# Nanobody variants against a HEAT repeat domain-containing protein from the TACK group

Target sequence: MSHVETKIIDEVAKILYENYVKEKSYSIIDRLSRVTNKELAVSALYEALRGIRNEEERAKFKEFIDIITEKLEKNDIYQIKLLALKALSGGG

Starting nanobody (both chains numbered sequentially): QVKLEESGGGLVQAGGSLRLSCAASGRTSSILATGWFRQTPGKERELVAAISSNGGNIHYADSVKGRFTISRDNAKSTVYLQMNSLKPEDTAVYYCAAAVRGLYSAYWGPGTQVTVSS

The predicted pose of the binder on its target:
């Protein structure tokens, strides 16, 4: 797992915090925490993208979706559940 | 670098209560959030409750809202899950997980069994 990949997850967690958690909107966090397969994970991430209006944040979030789409072939769905956890604190 | 250990599981009658503890050691200052997950045979782990490291943000699964309370004791680096009004459906292995700064994955505890009998 590369240094670049770990940095992007913290950035995405911050984006989720700023667009949802900061305003006490937790429905996306709950959905992300419940995903059980790749298709549900990607669907939840695209739904989360809809609530992100800042173009730079949207681009970063979309980059993450592309990475997750490729990486989830390793059968570790927990990365998406852990993103939900990180978002609660703003990703550090 | 971070080690988690759950305690407080056991056998309890429906309607009873249990308090789970998740003690963290090591580089605990890197923990961004702690969550309780639970797992029954044949199913994926599901998030039950989560709390941010500063305690300002808390989330509960709908199935436990109003019955379970997550809290933290910063001095002890410990996160608690108070489980009240327990139902047989709450029977599972409960895991705590810590999301840490700069890591793609989390640290997990070994899990503690909770069994709720009718």
């Amino acid at each position: 797992m590369s240094h670049v990949e770990t940095k992007i997850i913290d950035e995405v967690a911050k984006i989720l915090y700023e667009n949802y958690v900061k305003e006490k909107s937790y429905s996306i966090i709950d959905r992300l925490s419940r995903v059980t397969n790749k298709e549900l994970a990607v669907s939840a991430l695209y739904e989360a993208l809809r609530g992100i209006r800042n173009e730079e944040e949207r681009a970063k979030f979309k980059e993450f979706i592309d990475i997750i789409t490729e990486k989830l072939e390793k059968n570790d769905i927990y990365q998406i559940k852990l993103l939900a956890l990180k978002a609660l604190s703003g990703g550090g | 670098q971070v080690k988690l250990e759950e305690s407080g599981g056991g056998l309890v009658q429906a309607g009873g209560s249990l308090r789970l503890s998740c003690a963290a050691s090591g580089r605990t200052s890197s923990i961004l959030a702690t969550g309780w997950f639970r797992q029954t045979p044949g199913k994926e782990r599901e998030l039950v409750a989560a709390i941010s490291s500063n305690g300002g943000n808390i989330h509960y699964a709908d199935s436990v809202k109003g019955r379970f309370t997550i809290s933290r004791d910063n001095a002890k680096s410990t996160v608690y899950l108070q489980m009240n009004s327990l139902k047989p459906e709450d029977t599972a292995v409960y895991y705590c997980a810590a999301a840490v700064r700069g890591l793609y994955s989390a640290y997990w505890g070994p899990g503690t069994q909770v069994t709720v009998s009718s």

All structures and binding effects described here are computed, and none has been measured.

## 1. H59I

H59, in the nanobody's CDR2, rests against target D30 and hydrogen-bonds to it. The H59I mutant is a far better predicted binder than the starting design and becomes the baseline. Isoleucine gives up D30 and lies against target Y26 and L88. Covering these hydrophobic helical residues is probably worth more than the lost polar contact.

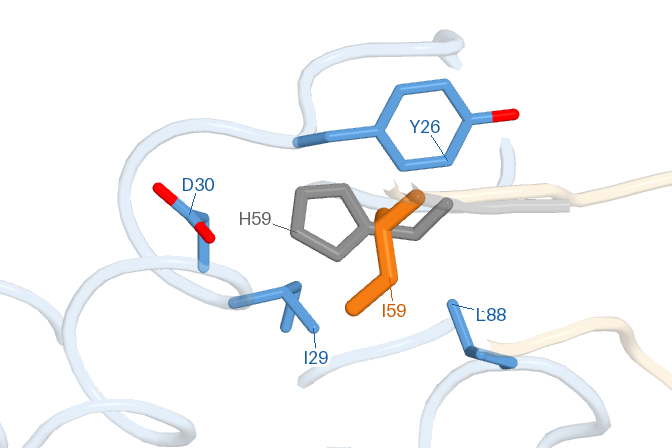
H59I with target Y26, I29, D30 and L88, showing the old side chain in gray, the new in orange and the target's residues in blue. Throughout, dashed lines are the polar contacts of just the one model drawn; the text counts only contacts that most of the models share.

## 2. G35V

CDR1 residue G35 only grazes target L85. G35V is predicted to diminish binding sharply, and no reliable complex emerges. A branched side chain may not fit where glycine leaves room for the target helix.

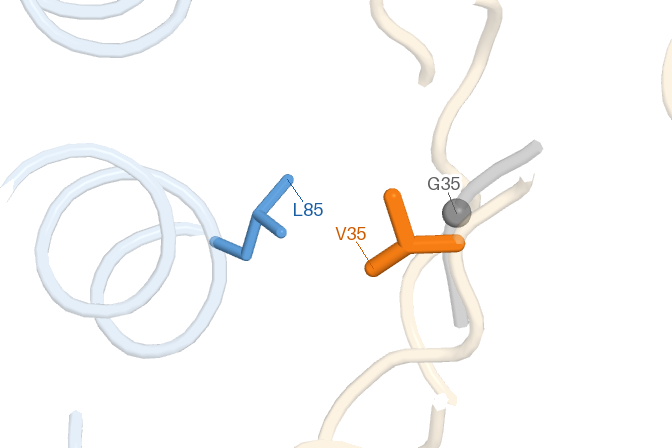
G35V beside target L85.

## 3. S53F+N57D

In CDR2, S53 brushes target S89. N57 contacts target V21, Y26 and L88, and hydrogen-bonds to K24, Y26 and the L88 backbone. The pair ranks far lower than the baseline.

F53 finds no stable partner. D57 forms a salt bridge with K24 and keeps V21 and Y26, but loses L88, plausibly because aspartate lacks asparagine's donor amide. Either replacement could be responsible for the drop.

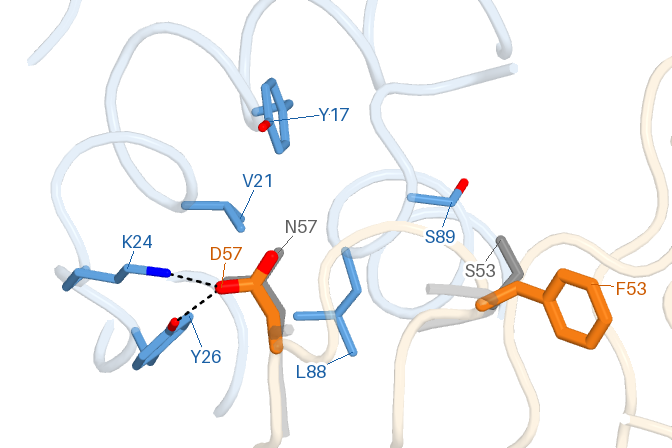
S53F+N57D with target V21, K24, Y26, L88 and S89.

## 4. S52P

S52 of CDR2 sits against target L88. With S52P, the nanobody is predicted to bind much worse, and its placement becomes uncertain. Proline restricts the backbone and removes its amide hydrogen, which may distort the loop that carries N57.

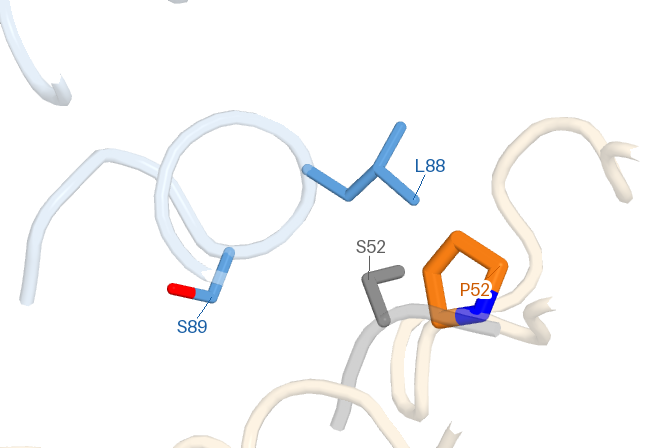
S52P near target L88 and S89.

## 5. A99Y

A99, in CDR3, touches target L85. The A99Y mutant comes out behind in the prediction. Tyrosine contacts target L85 and K86 and hydrogen-bonds to D10, but nanobody L32 loses its hold on target K86 and S89. The large ring seems to make its contacts at the expense of CDR1.

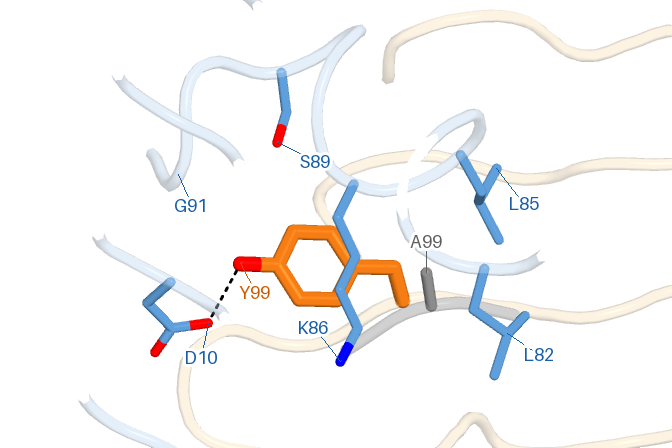
A99Y with target D10, L85, K86 and S89.

## 6. L32Q+G35R

In CDR1, L32 contacts target K86, S89, G91 and G92, with a backbone hydrogen bond to S89, while G35 lies at the edge of target L85. Together, the replacements give a far poorer predicted binder with no dependable docking position. Crowding at 35 would agree with G35V, although the effect of L32Q cannot be separated out.

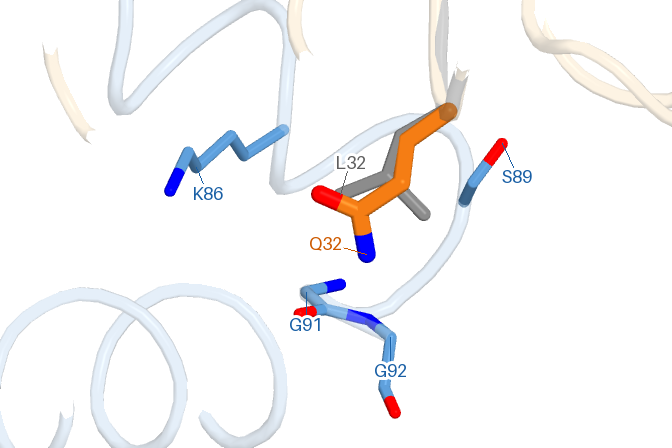
L32Q, with the mutant overlaid on the earlier design's pose, near target K86, S89, G91 and G92.

## 7. L103Y

CDR3 residue L103 hydrogen-bonds through its backbone to target K86. L103Y is predicted to boost binding and joins H59I in the baseline. The K86 bond persists, and neighboring Y104 exchanges its packing against target Q79 for a backbone hydrogen bond. The new ring gains no contact of its own, so any benefit may come indirectly from loop shape.

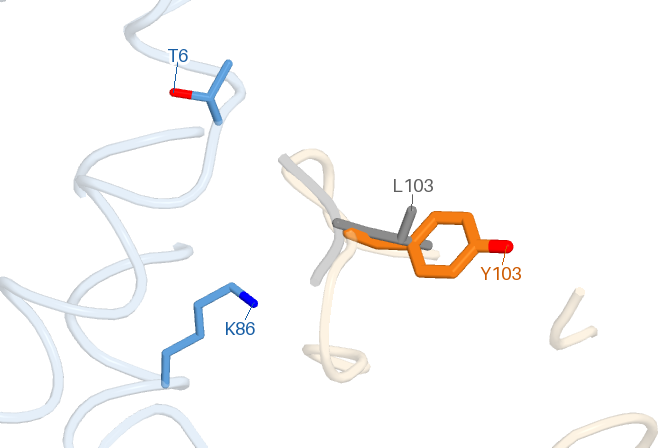
L103Y with target T6 and K86.

## 8. L32P+Y104N

L32 in CDR1 covers target S89, G91 and G92 and bonds to S89 through its backbone. Y104 in CDR3 leans on target T6 and makes a backbone bond to Q79. This mutant ranks lower than the baseline.

P32 keeps the S89 bond but packs only against G92, and nanobody A33 loses target L88. N104 hydrogen-bonds to target S2, V4 and T6 while releasing Q79. Looser CDR1 packing may outweigh the new bonds, but neither replacement is isolated.

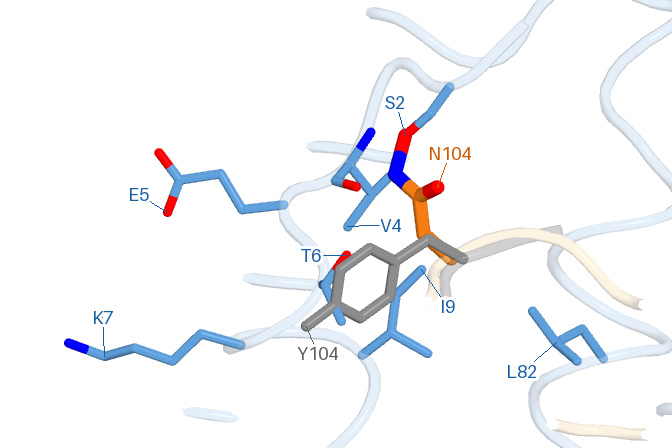
Y104N with target S2, V4, T6 and I9.

## 9. S105F

S105, in CDR3, makes only glancing contact with target L82. Predicted binding is much worse for S105F, which yields no trustworthy pose. Despite the hydrophobic neighbor, there may be too little space for a phenyl ring.

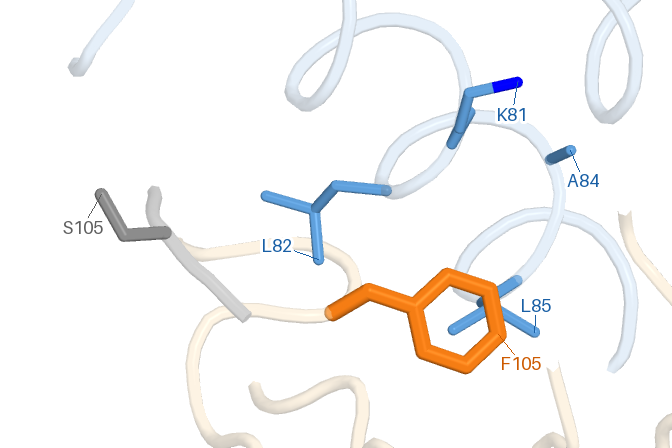
S105F, with the mutant overlaid on the earlier design's pose, near target K81, L82, A84 and L85.

## 10. L32R

CDR1's L32 lies against target S89, G91 and G92, at the end of the last helix. L32R is a poorer predicted binder. Arginine only skims S89 and G92, and the backbone bond to S89 disappears. Nanobody A33, F37 and E44 also lose contacts with target L88, L85 and Y78, respectively. A long cation near target K86 may unsettle the wider interface.

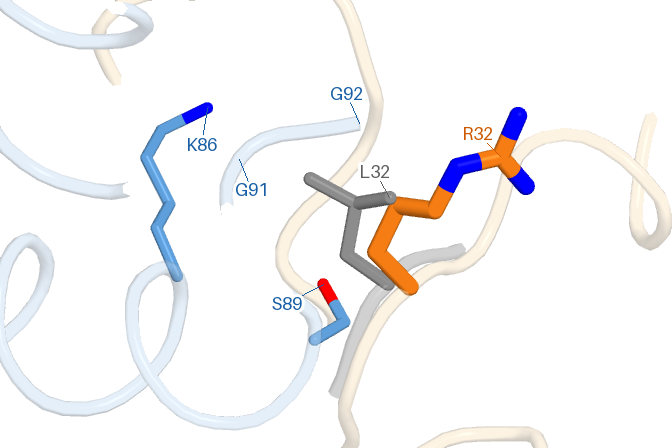
L32R with target K86, S89, G91 and G92.

## 11. R101H+Y104K

Within CDR3, R101 lightly touches target K86 and G92, while Y104 contacts target T6 and Q79. The double mutant comes out far behind in the prediction. H101 gains packing and a hydrogen bond at G92, but K104 has only faint contacts and loses the Q79 bond. Weaker anchoring at 104 is a possible cause, though H101 may contribute.

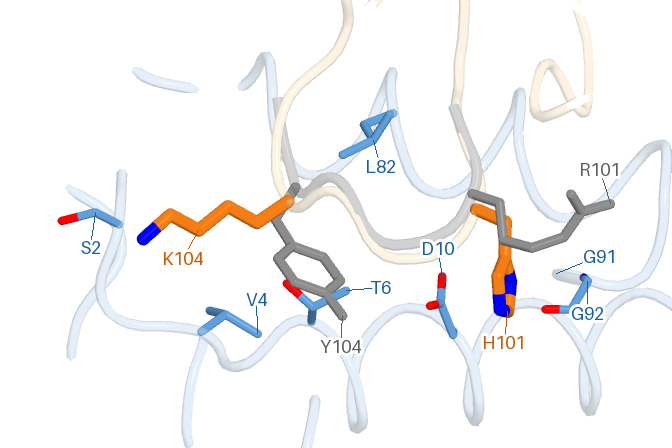
R101H+Y104K with target V4, T6, L82, G91 and G92.

## 12. L32A

L32 supplies CDR1's contacts with target S89, G91 and G92. L32A ranks about level with the baseline and is not kept. Alanine scarcely reaches the target, but nanobody L47 and A50 gain target L85, and R101 hydrogen-bonds to target S89. These gains may offset the losses, suggesting that leucine is dispensable here even though arginine is poorly tolerated.

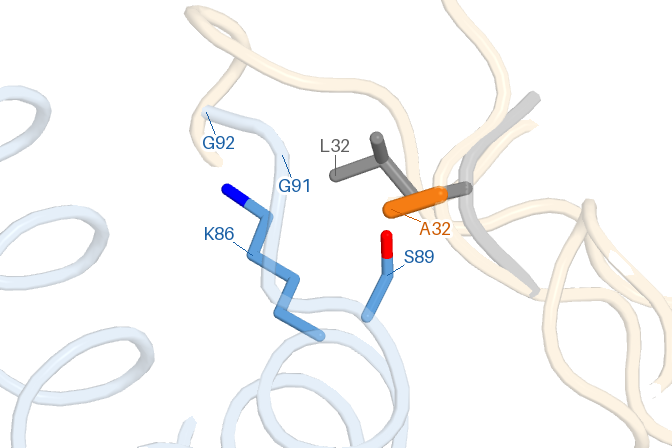
L32A with target K86, S89, G91 and G92.

## 13. G56V+A99I

G56 in CDR2 makes a backbone hydrogen bond to target K24, and A99 in CDR3 contacts target L85 and K86. The combination is predicted to diminish binding greatly. V56 loses the K24 bond, perhaps because the turn needs glycine's flexibility. I99 adds target L82, but nanobody A33 and F37 lose target L88 and K81. Either change could account for the result.

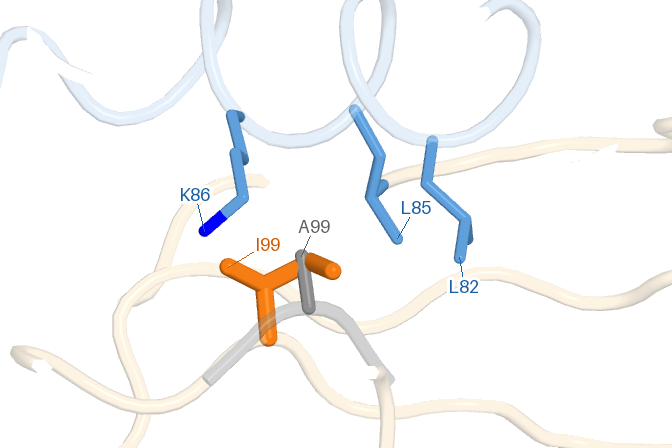
A99I with target L82, L85 and K86.

## 14. A99L

A99 places its methyl group against target L85 and K86. A99L alone ranks far lower, and the complex cannot be placed with confidence. Tyrosine, isoleucine and leucine have all appeared here in lower-ranking mutants, which suggests a tight space suited to a small residue.

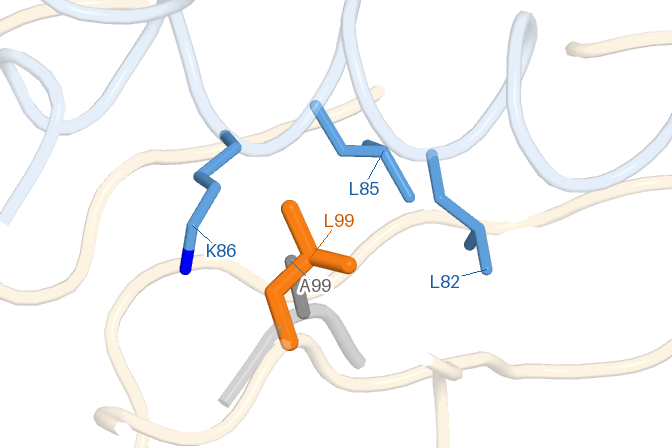
A99L with target L82, L85 and K86.

## 15. Y104N+A106L

In CDR3, Y104 contacts target T6 and Q79, and A106 only just reaches target L82. This mutant is predicted to bind better, and both replacements enter the baseline.

L106 now packs against L82. N104 retains T6 and the Q79 backbone bond and adds a hydrogen bond to the backbone of target V4. Elsewhere, nanobody L47 gains a backbone bond to target R34, while I59 loses target L88. Leucine against leucine is a plausible benefit, but credit cannot be divided, and Y104N also occurs in the lower-ranking mutant 8.

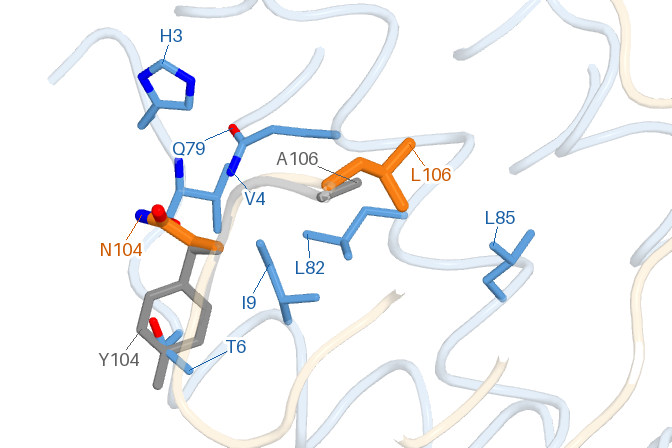
Y104N+A106L with target V4, T6, Q79 and L82.

## 16. N104H

N104 in CDR3 touches target T6 and hydrogen-bonds to V4 and Q79. N104H leaves predicted binding essentially unchanged, so asparagine stays. Histidine keeps the Q79 backbone bond and trades V4 and T6 for target H3. Nanobody V100 and G102 gain backbone bonds to target K86 and D10, which may balance the exchange.

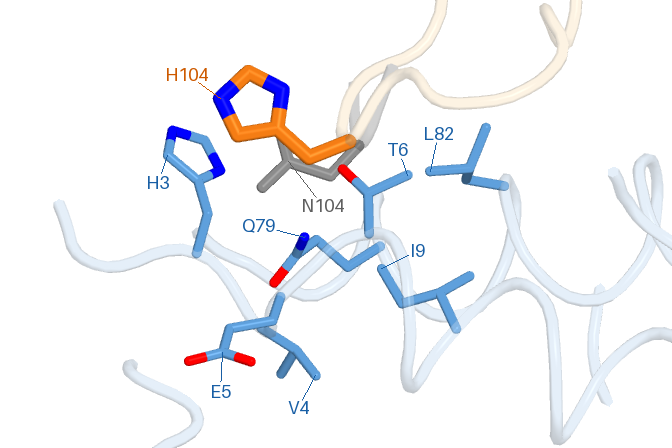
N104H with target H3, V4, T6 and Q79.

## What the predictions favor

The best design, mutant 15, carries H59I+L103Y+Y104N+A106L. It ranks far higher than the starting nanobody and has a confidently modelled interface.

Final sequence: QVKLEESGGGLVQAGGSLRLSCAASGRTSSILATGWFRQTPGKERELVAAISSNGGNIIYADSVKGRFTISRDNAKSTVYLQMNSLKPEDTAVYYCAAAVRGYNSLYWGPGTQVTVSS

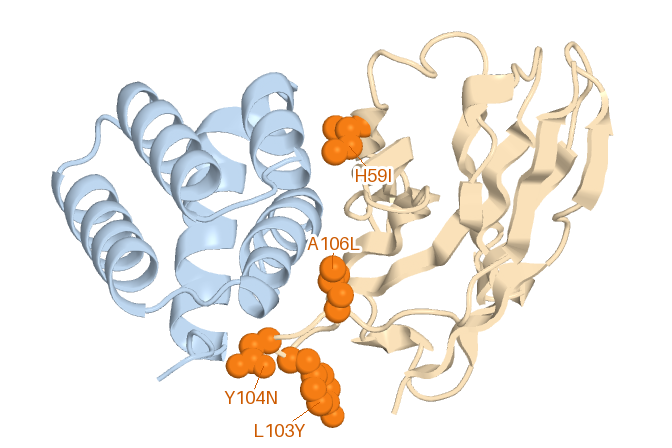
The final complex, with the target in pale blue, the nanobody in pale orange and side chains that differ from the start as orange spheres.

The predictions favor hydrophobic coverage of the target's helices. Nanobody I59 meets target Y26, L106 meets L82, and A33, F37, L47, A50 and A99 surround L85. Framework E44, R45 and W108 engage target Y78.

Polar anchors complete the interface. Nanobody G56 and N57 hold target K24, with the N57 amide also bonding to Y26 and L88. Backbone bonds link nanobody 32, 103 and 104 to target S89, K86 and Q79. Tyrosine is preferred over leucine at 103, asparagine and histidine perform alike at 104, and leucine or alanine serves at 32.

Nanobody positions 35, 99 and 105 appear best kept small. Bulk there, proline at 52 and arginine at 32 are all disfavored, and added contacts seem to help only when the surrounding ones largely survive.